# A minibinder against a DUF3850 domain-containing protein

Target, DUF3850 domain-containing protein: MAKHELKIKSEHFMNVVKGIKKAEIRYNDRNYKVGDFLVLHEIDGHGNRTGNQCDVIISHILDDAEYLRDGYVMLSIGVMSMFVLQNEATSDEQ

Starting binder: QKLKPVYSNFIGNPDLDRMHEKIVKKYRAGDPNWKKDAKKAYKKYFRQLFKGQGESDEFYDEAAEMAADMFEEAAQ

Predicted starting complex, target first:
Amino acid sequence: MAKHELKIKSEHFMNVVKGIKKAEIRYNDRNYKVGDFLVLHEIDGHGNRTGNQCDVIISHILDDAEYLRDGYVMLSIGVMSMFVLQNEATSDEQ
Amino acid sequence: QKLKPVYSNFIGNPDLDRMHEKIVKKYRAGDPNWKKDAKKAYKKYFRQLFKGQGESDEFYDEAAEMAADMFEEAAQ
């Protein structure tokens, strides 16, 4: 099993976290396999990492050139966890 | 800066939400069994997620180990 670090725009990040977005289409330069994990790093509209991440597991891979451009796969994903970057402060909510 | 673990609180998967709440609580409390309990929880979740796909018990052990390691790394 491998872990892959990927960037994802805030709009799509939130939909993955909400469980609405259950698939990712990616160029398969990483040789993705079922059971691999993705760490999806959120980026803002300027391309900067927000510090938030969502960890997912690949449950299925569609690799079919009839429906996808050559070299692209559709990764079915299951959400595992979400982590939010937060400064340690005396905040009431921590 | 320090990352804080956050769990998913949506959508028709209350078991996943409860699982993450328990893991986060134990981790934040410094419970020495947090990682062992997290692996047990992830294994149960992955068994449901991959149900019917013919995966071995070794697959689930490896996935759970990886998931717990990823949680630990991100939460530090």

All structures and binding outcomes here are predictions, with no experimental measurements behind them.

## The helical face and the paired strand

Mutant 1 carries p.Ala67Arg/p.Glu73Ser in binder helix 3, where Ala67 rests against target Met80 and Glu73 forms a salt bridge with target Lys3. The result is a large predicted loss against the starting design, which remains the baseline. Arg67 reaches target Phe37, Met80, Asp55 and Ser81, the last two through a salt bridge and a hydrogen bond, while Ser73 has no stable partner. Crowding a charge into a largely nonpolar patch may outweigh the new bonds, though neither swap is tested alone.

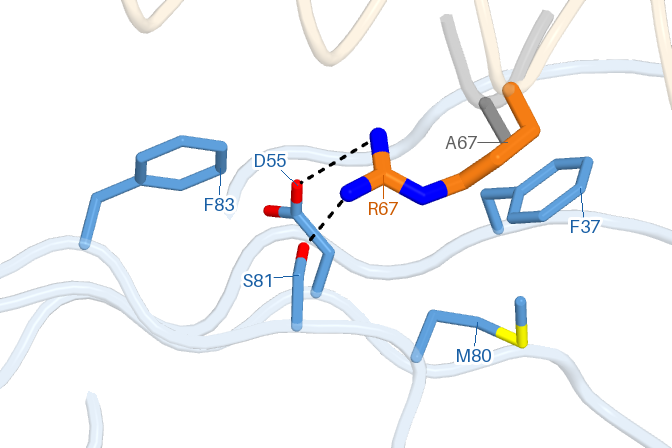
The p.Ala67Arg site, with the old side chain gray, the new one orange, and target Phe37, Asp55, Met80 and Ser81 blue. The close-ups each come from a single predicted structure, whose polar contacts are dashed; the text goes by what most predictions agree on, which may be fewer bonds.

Mutant 2, p.Leu3Glu, alters a binder strand residue lying against target Leu85. Predicted binding is essentially unchanged. Glu3 keeps that contact, perhaps because its methylene groups can stand in for leucine.

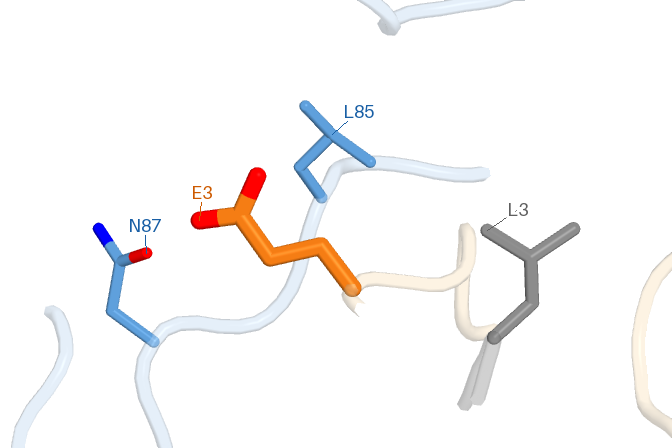
The p.Leu3Glu site near target Leu85 and Asn87, with the old binder overlaid on the new pose.

In mutant 3, p.Ala63Met lengthens a helix 3 side chain that touches target Met1. The calculation shows no real preference. Met63 also reaches target Ile57, but binder Gln53 loses its hydrogen bond to the target Ser59 backbone, so gains and losses may cancel.

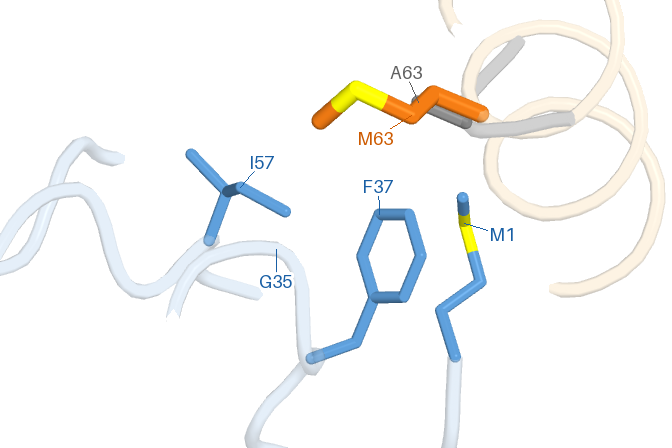
The p.Ala63Met site with target Met1, Gly35, Phe37 and Ile57.

Mutant 4, p.Phe50Asn, replaces a helix 2 ring seated against target Val34, Ile57 and Ser59. It is strongly disfavored by the calculation. The binder can no longer be placed reliably, suggesting that a small polar amide cannot replace the ring on this mostly hydrophobic surface.

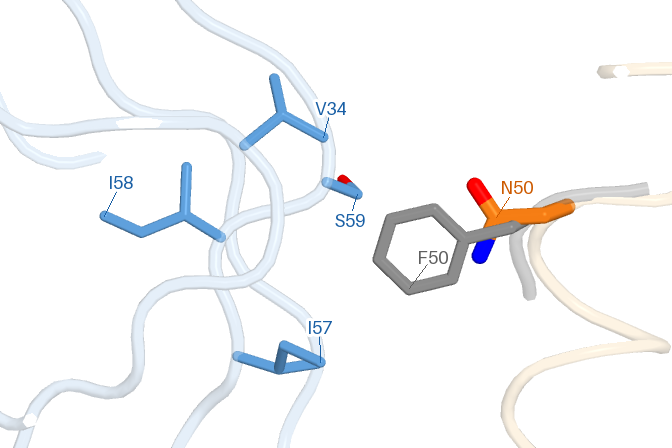
The p.Phe50Asn mutant overlaid on the earlier pose, with target Val34, Ile57, Ile58 and Ser59.

Mutant 5 combines p.Tyr42Leu/p.Glu73Trp. Binder Tyr42, in helix 2, only grazes target Met80 and Ser81, while Glu73 pairs with target Lys3. Predicted binding stays level with the baseline. Leu42 remains marginal and Trp73 finds no lasting contact, so the salt bridge appears dispensable in this setting.

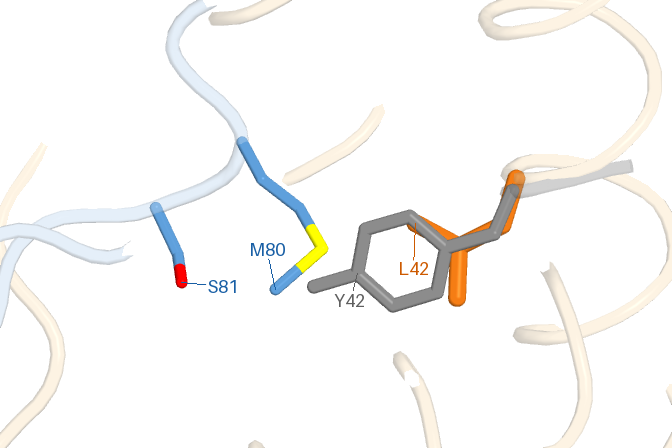
The p.Tyr42Leu site beside target Met80 and Ser81.

Mutant 6, p.Met70Trp, changes a helix 3 residue nestled among target Lys3, Phe37, Asp55 and Met80. This is a much poorer predicted binder. Trp70 keeps target Lys3 and Asp55 and adds Val39, but gives up Phe37 and Met80. The rigid indole probably cannot follow a surface that flexible methionine fits.

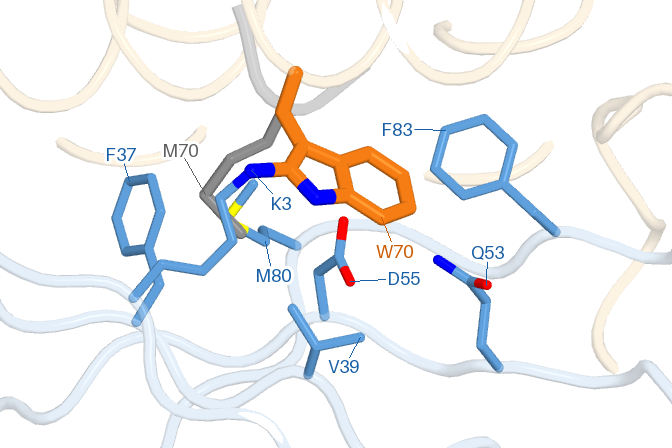
The p.Met70Trp site among target Lys3, Phe37, Val39, Asp55 and Met80.

Mutant 7, p.Ala67Ile/p.Met70Asp, alters neighboring turns of helix 3 that both touch target Met80. A large predicted loss follows, and no dependable bound arrangement emerges. A carboxylate near target Asp55 could be repelled, and branched isoleucine could crowd the interface, but their effects cannot be separated.

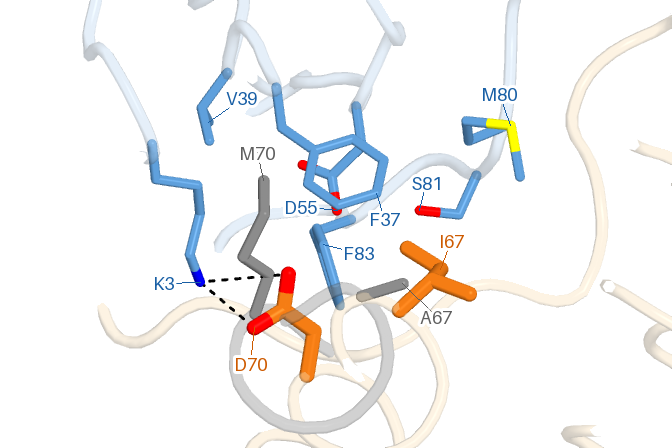
The p.Ala67Ile/p.Met70Asp sites with target Lys3, Phe37, Asp55 and Met80.

## The binder termini and the patch around target Met1

Mutant 8 carries p.Gln1Ser/p.Phe59Leu. Binder Gln1 touches target Leu85 and hydrogen-bonds to Asn87, while Phe59 in helix 3 covers target Met1 and Gly35. There is no appreciable predicted change. Both smaller side chains make only glancing contact, which suggests that the original interactions are expendable or offset by new ones, such as binder Leu16 against target Val79.

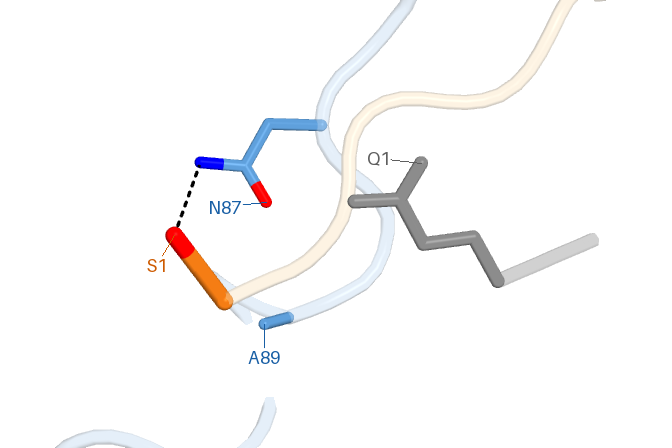
The p.Gln1Ser site near target Asn87 and Ala89, with the old binder overlaid on the new pose.

Mutant 9, p.Phe59His/p.Met66Phe, changes that same ring along with binder Met66, which lies against target Met1 and Phe37. The calculation strongly disfavors the pair. His59 hydrogen-bonds to target Asp36 and the backbone of Met1 and Val34, and Phe66 adds target Lys3 to the old contacts. However, the binder shifts, and its His20 loses a hydrogen bond to the target Met80 backbone. The local bonds may come at the expense of overall fit.

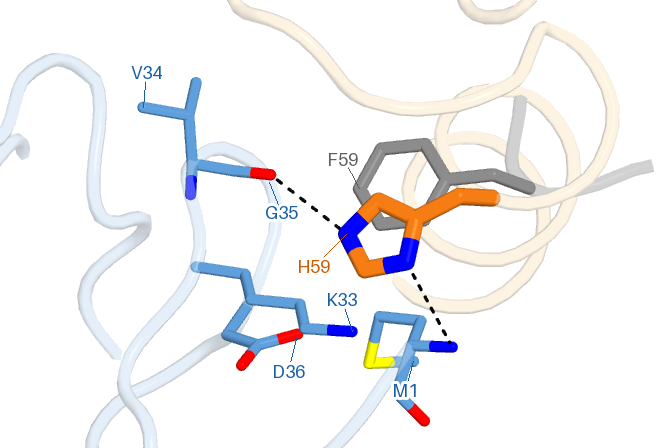
The p.Phe59His site with target Met1, Lys33, Val34 and Asp36, with the old binder overlaid on the new pose.

In mutant 10, p.Ala75Glu adds a charge near the end of helix 3, where alanine just brushes target Phe83. The predicted effect is neutral. Glu75 makes no persistent target contact and is probably accommodated in solvent.

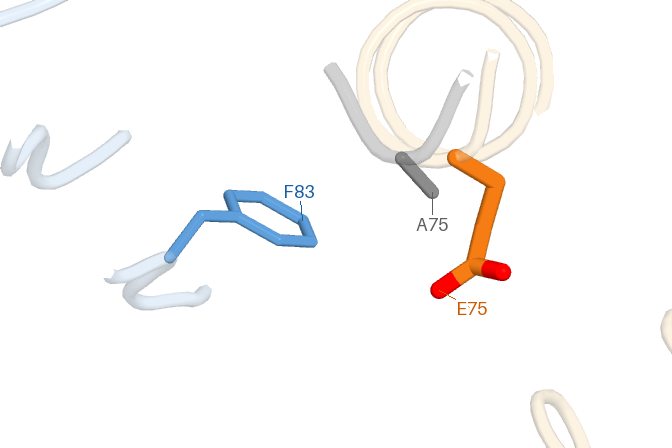
The p.Ala75Glu site beside target Phe83.

## The strand, its adjoining loop and the hydrophobic center

Mutant 11, p.Gly12Asp, changes a binder loop residue with no regular target partner. It yields a predicted gain and becomes the baseline. Asp12 forms a salt bridge with target Lys22, and neighboring binder Ile11 gains a backbone hydrogen bond with target Lys18. Charge pairing and the replacement of a flexible glycine may both help settle the loop.

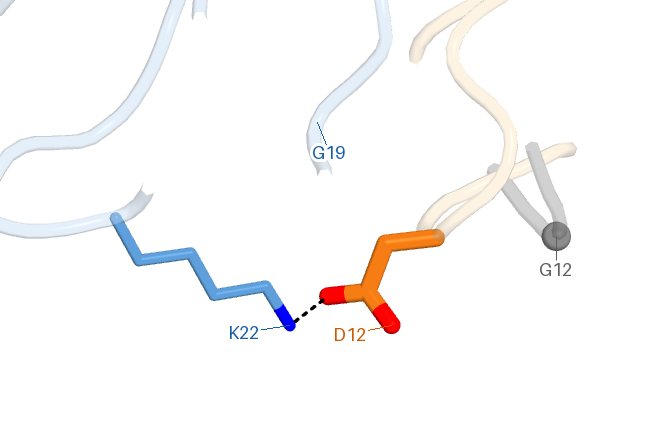
The p.Gly12Asp site with target Gly19 and Lys22.

Mutant 12 adds p.Phe46Tyr/p.Ala75Tyr. In the new baseline, Phe46 of helix 2 sits against target Phe37, Ile57 and Met80, and Ala75 touches target Phe83. The outcome is a large predicted loss. Tyr46 loses target Met80, Tyr75 has no stable partner, and the binder loop's new bonds disappear. A hydroxyl may be costly to bury in this nonpolar patch, although the bulk of Tyr75 could also contribute.

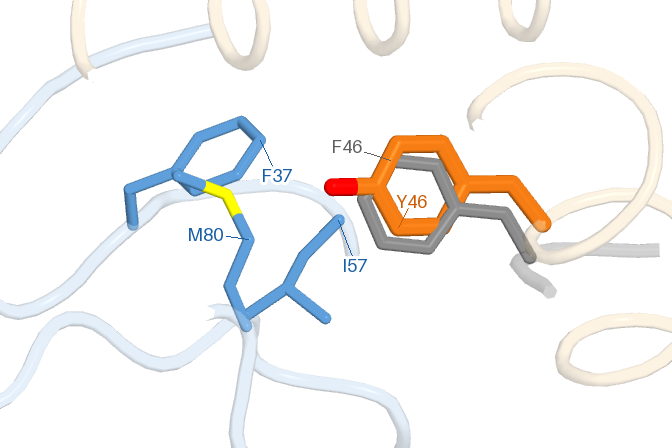
The p.Phe46Tyr site with target Phe37, Ile57 and Met80.

Mutant 13, p.Pro5Glu, replaces the strand proline that leans on target Phe83. It is a poorer predicted binder than the baseline. Glu5 does not hold onto the target, and the backbone hydrogen bonds from binder Lys4 and Val6 to target Val84 and Met82 are lost. Proline's compact ring likely helps position the strand for pairing.

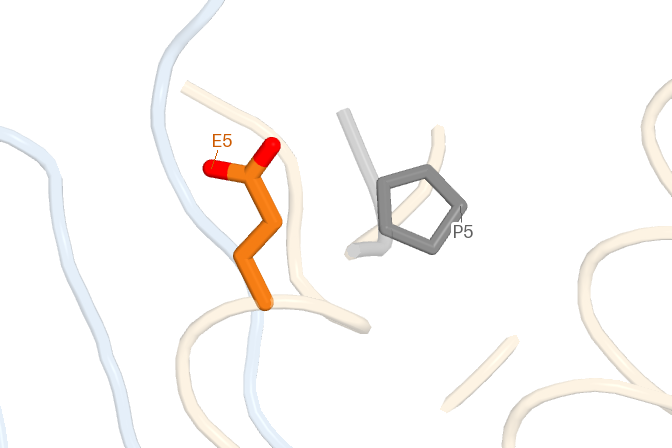
The p.Pro5Glu site, with the old binder overlaid on the new pose and no target residue near enough to draw.

Mutant 14 carries p.Val6Arg/p.Met70Val. Binder Val6, just past the strand, touches target Met82 and Val84 and bonds to the Met82 backbone; binder Met70 now contacts target Lys3, Phe37 and Asp55. The combination is heavily disfavored by the calculation. Arg6 retains only target Val84, and Val70 only target Asp55. Weaker strand pairing, shorter reach from helix 3, or both could be responsible.

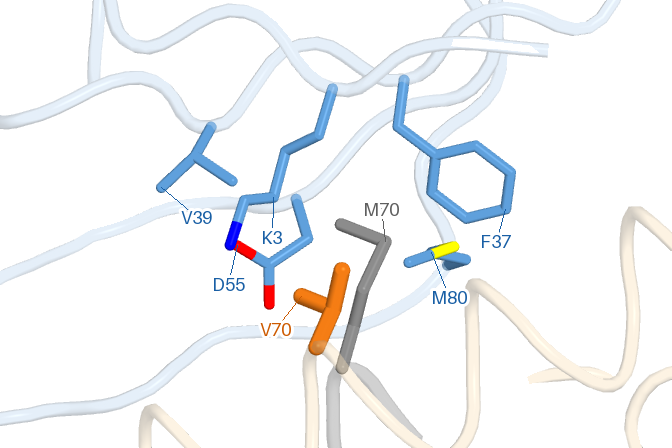
The p.Met70Val site with target Lys3, Phe37, Asp55 and Met80.

In mutant 15, p.Phe10Leu shrinks a loop side chain that lies against target Val17 and Val79. A predicted loss results. Leu10 keeps target Val17 but trades Val79 for Lys18, suggesting that the larger ring better spans the hydrophobic surface between the valines.

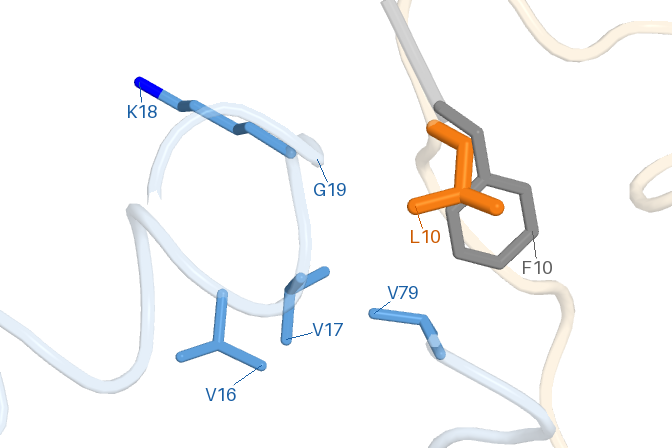
The p.Phe10Leu site with target Val17, Lys18 and Val79.

## Helices 1 and 2 at the interface margin

Mutant 16 introduces p.His20Phe/p.Ala29Ser into helix 1, where His20 touches target Ser81 and Ala29 has no consistent target contact. It is favored by the calculation, and both swaps join Asp12 in the baseline. Neither new side chain engages the target steadily. Binder Phe10 gains contact with target Met80 and Ser81, while the salt bridge from Asp12 to target Lys22 is lost. Indirect repacking is possible, but the contacts neither explain the gain clearly nor assign it to one swap.

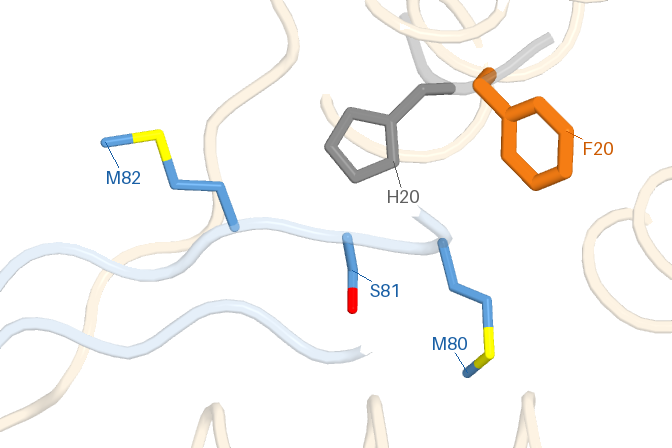
The p.His20Phe site with target Met80, Ser81 and Met82.

Mutant 17, p.Ala41Leu, enlarges a helix 2 residue that has no sustained contact with the target. Predicted binding is about the same, and the swap is not kept. Leu41 also lacks a target partner, consistent with a position outside the binding surface.

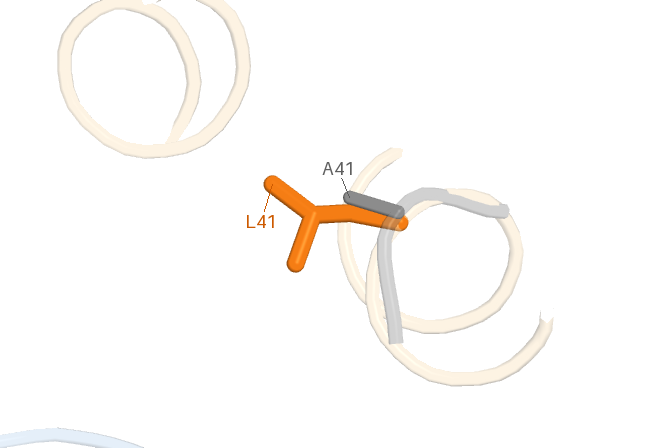
The p.Ala41Leu site, with no target residue near enough to draw.

## The interface as a whole

The best design is mutant 16, which carries p.Gly12Asp/p.His20Phe/p.Ala29Ser. It is a far better predicted binder than the starting design, and its interface is modelled with confidence.

Final binder: QKLKPVYSNFIDNPDLDRMFEKIVKKYRSGDPNWKKDAKKAYKKYFRQLFKGQGESDEFYDEAAEMAADMFEEAAQ

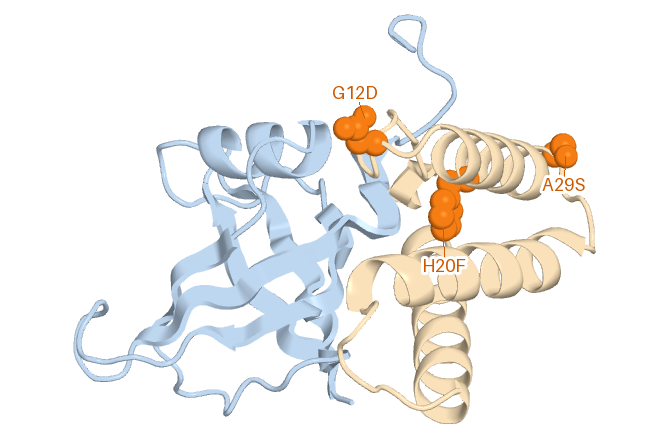
The final complex, with the target pale blue, the binder pale orange, and side chains that differ from the start as orange spheres.

The predictions favor a closely fitted, nonpolar helical face over target Val34, Phe37, Ile57 and Met80. Single swaps support phenylalanine at binder position 50 and flexible methionine at 70. Paired swaps suggest, less firmly, keeping phenylalanine at 46, methionine at 66 and small alanine at 67.

They also favor backbone pairing of binder residues 2, 4 and 6 with target Gln86, Val84 and Met82, supported by binder Pro5 against target Phe83 and an aromatic ring at binder position 10 near target Val79. The predicted gains arise around this core, from aspartate at 12 and from Phe20 and Ser29 together, although none holds a steady target contact in the final model. Binder positions 1, 3, 41, 42, 59, 63, 73 and 75 each tolerate at least one replacement without predicted benefit.

The calculations argue against polar or charged groups in the hydrophobic center, extra bulk at binder position 70, and swaps that loosen the paired strand. Added hydrogen bonds or salt bridges do not ensure a predicted gain when the surrounding fit is disturbed.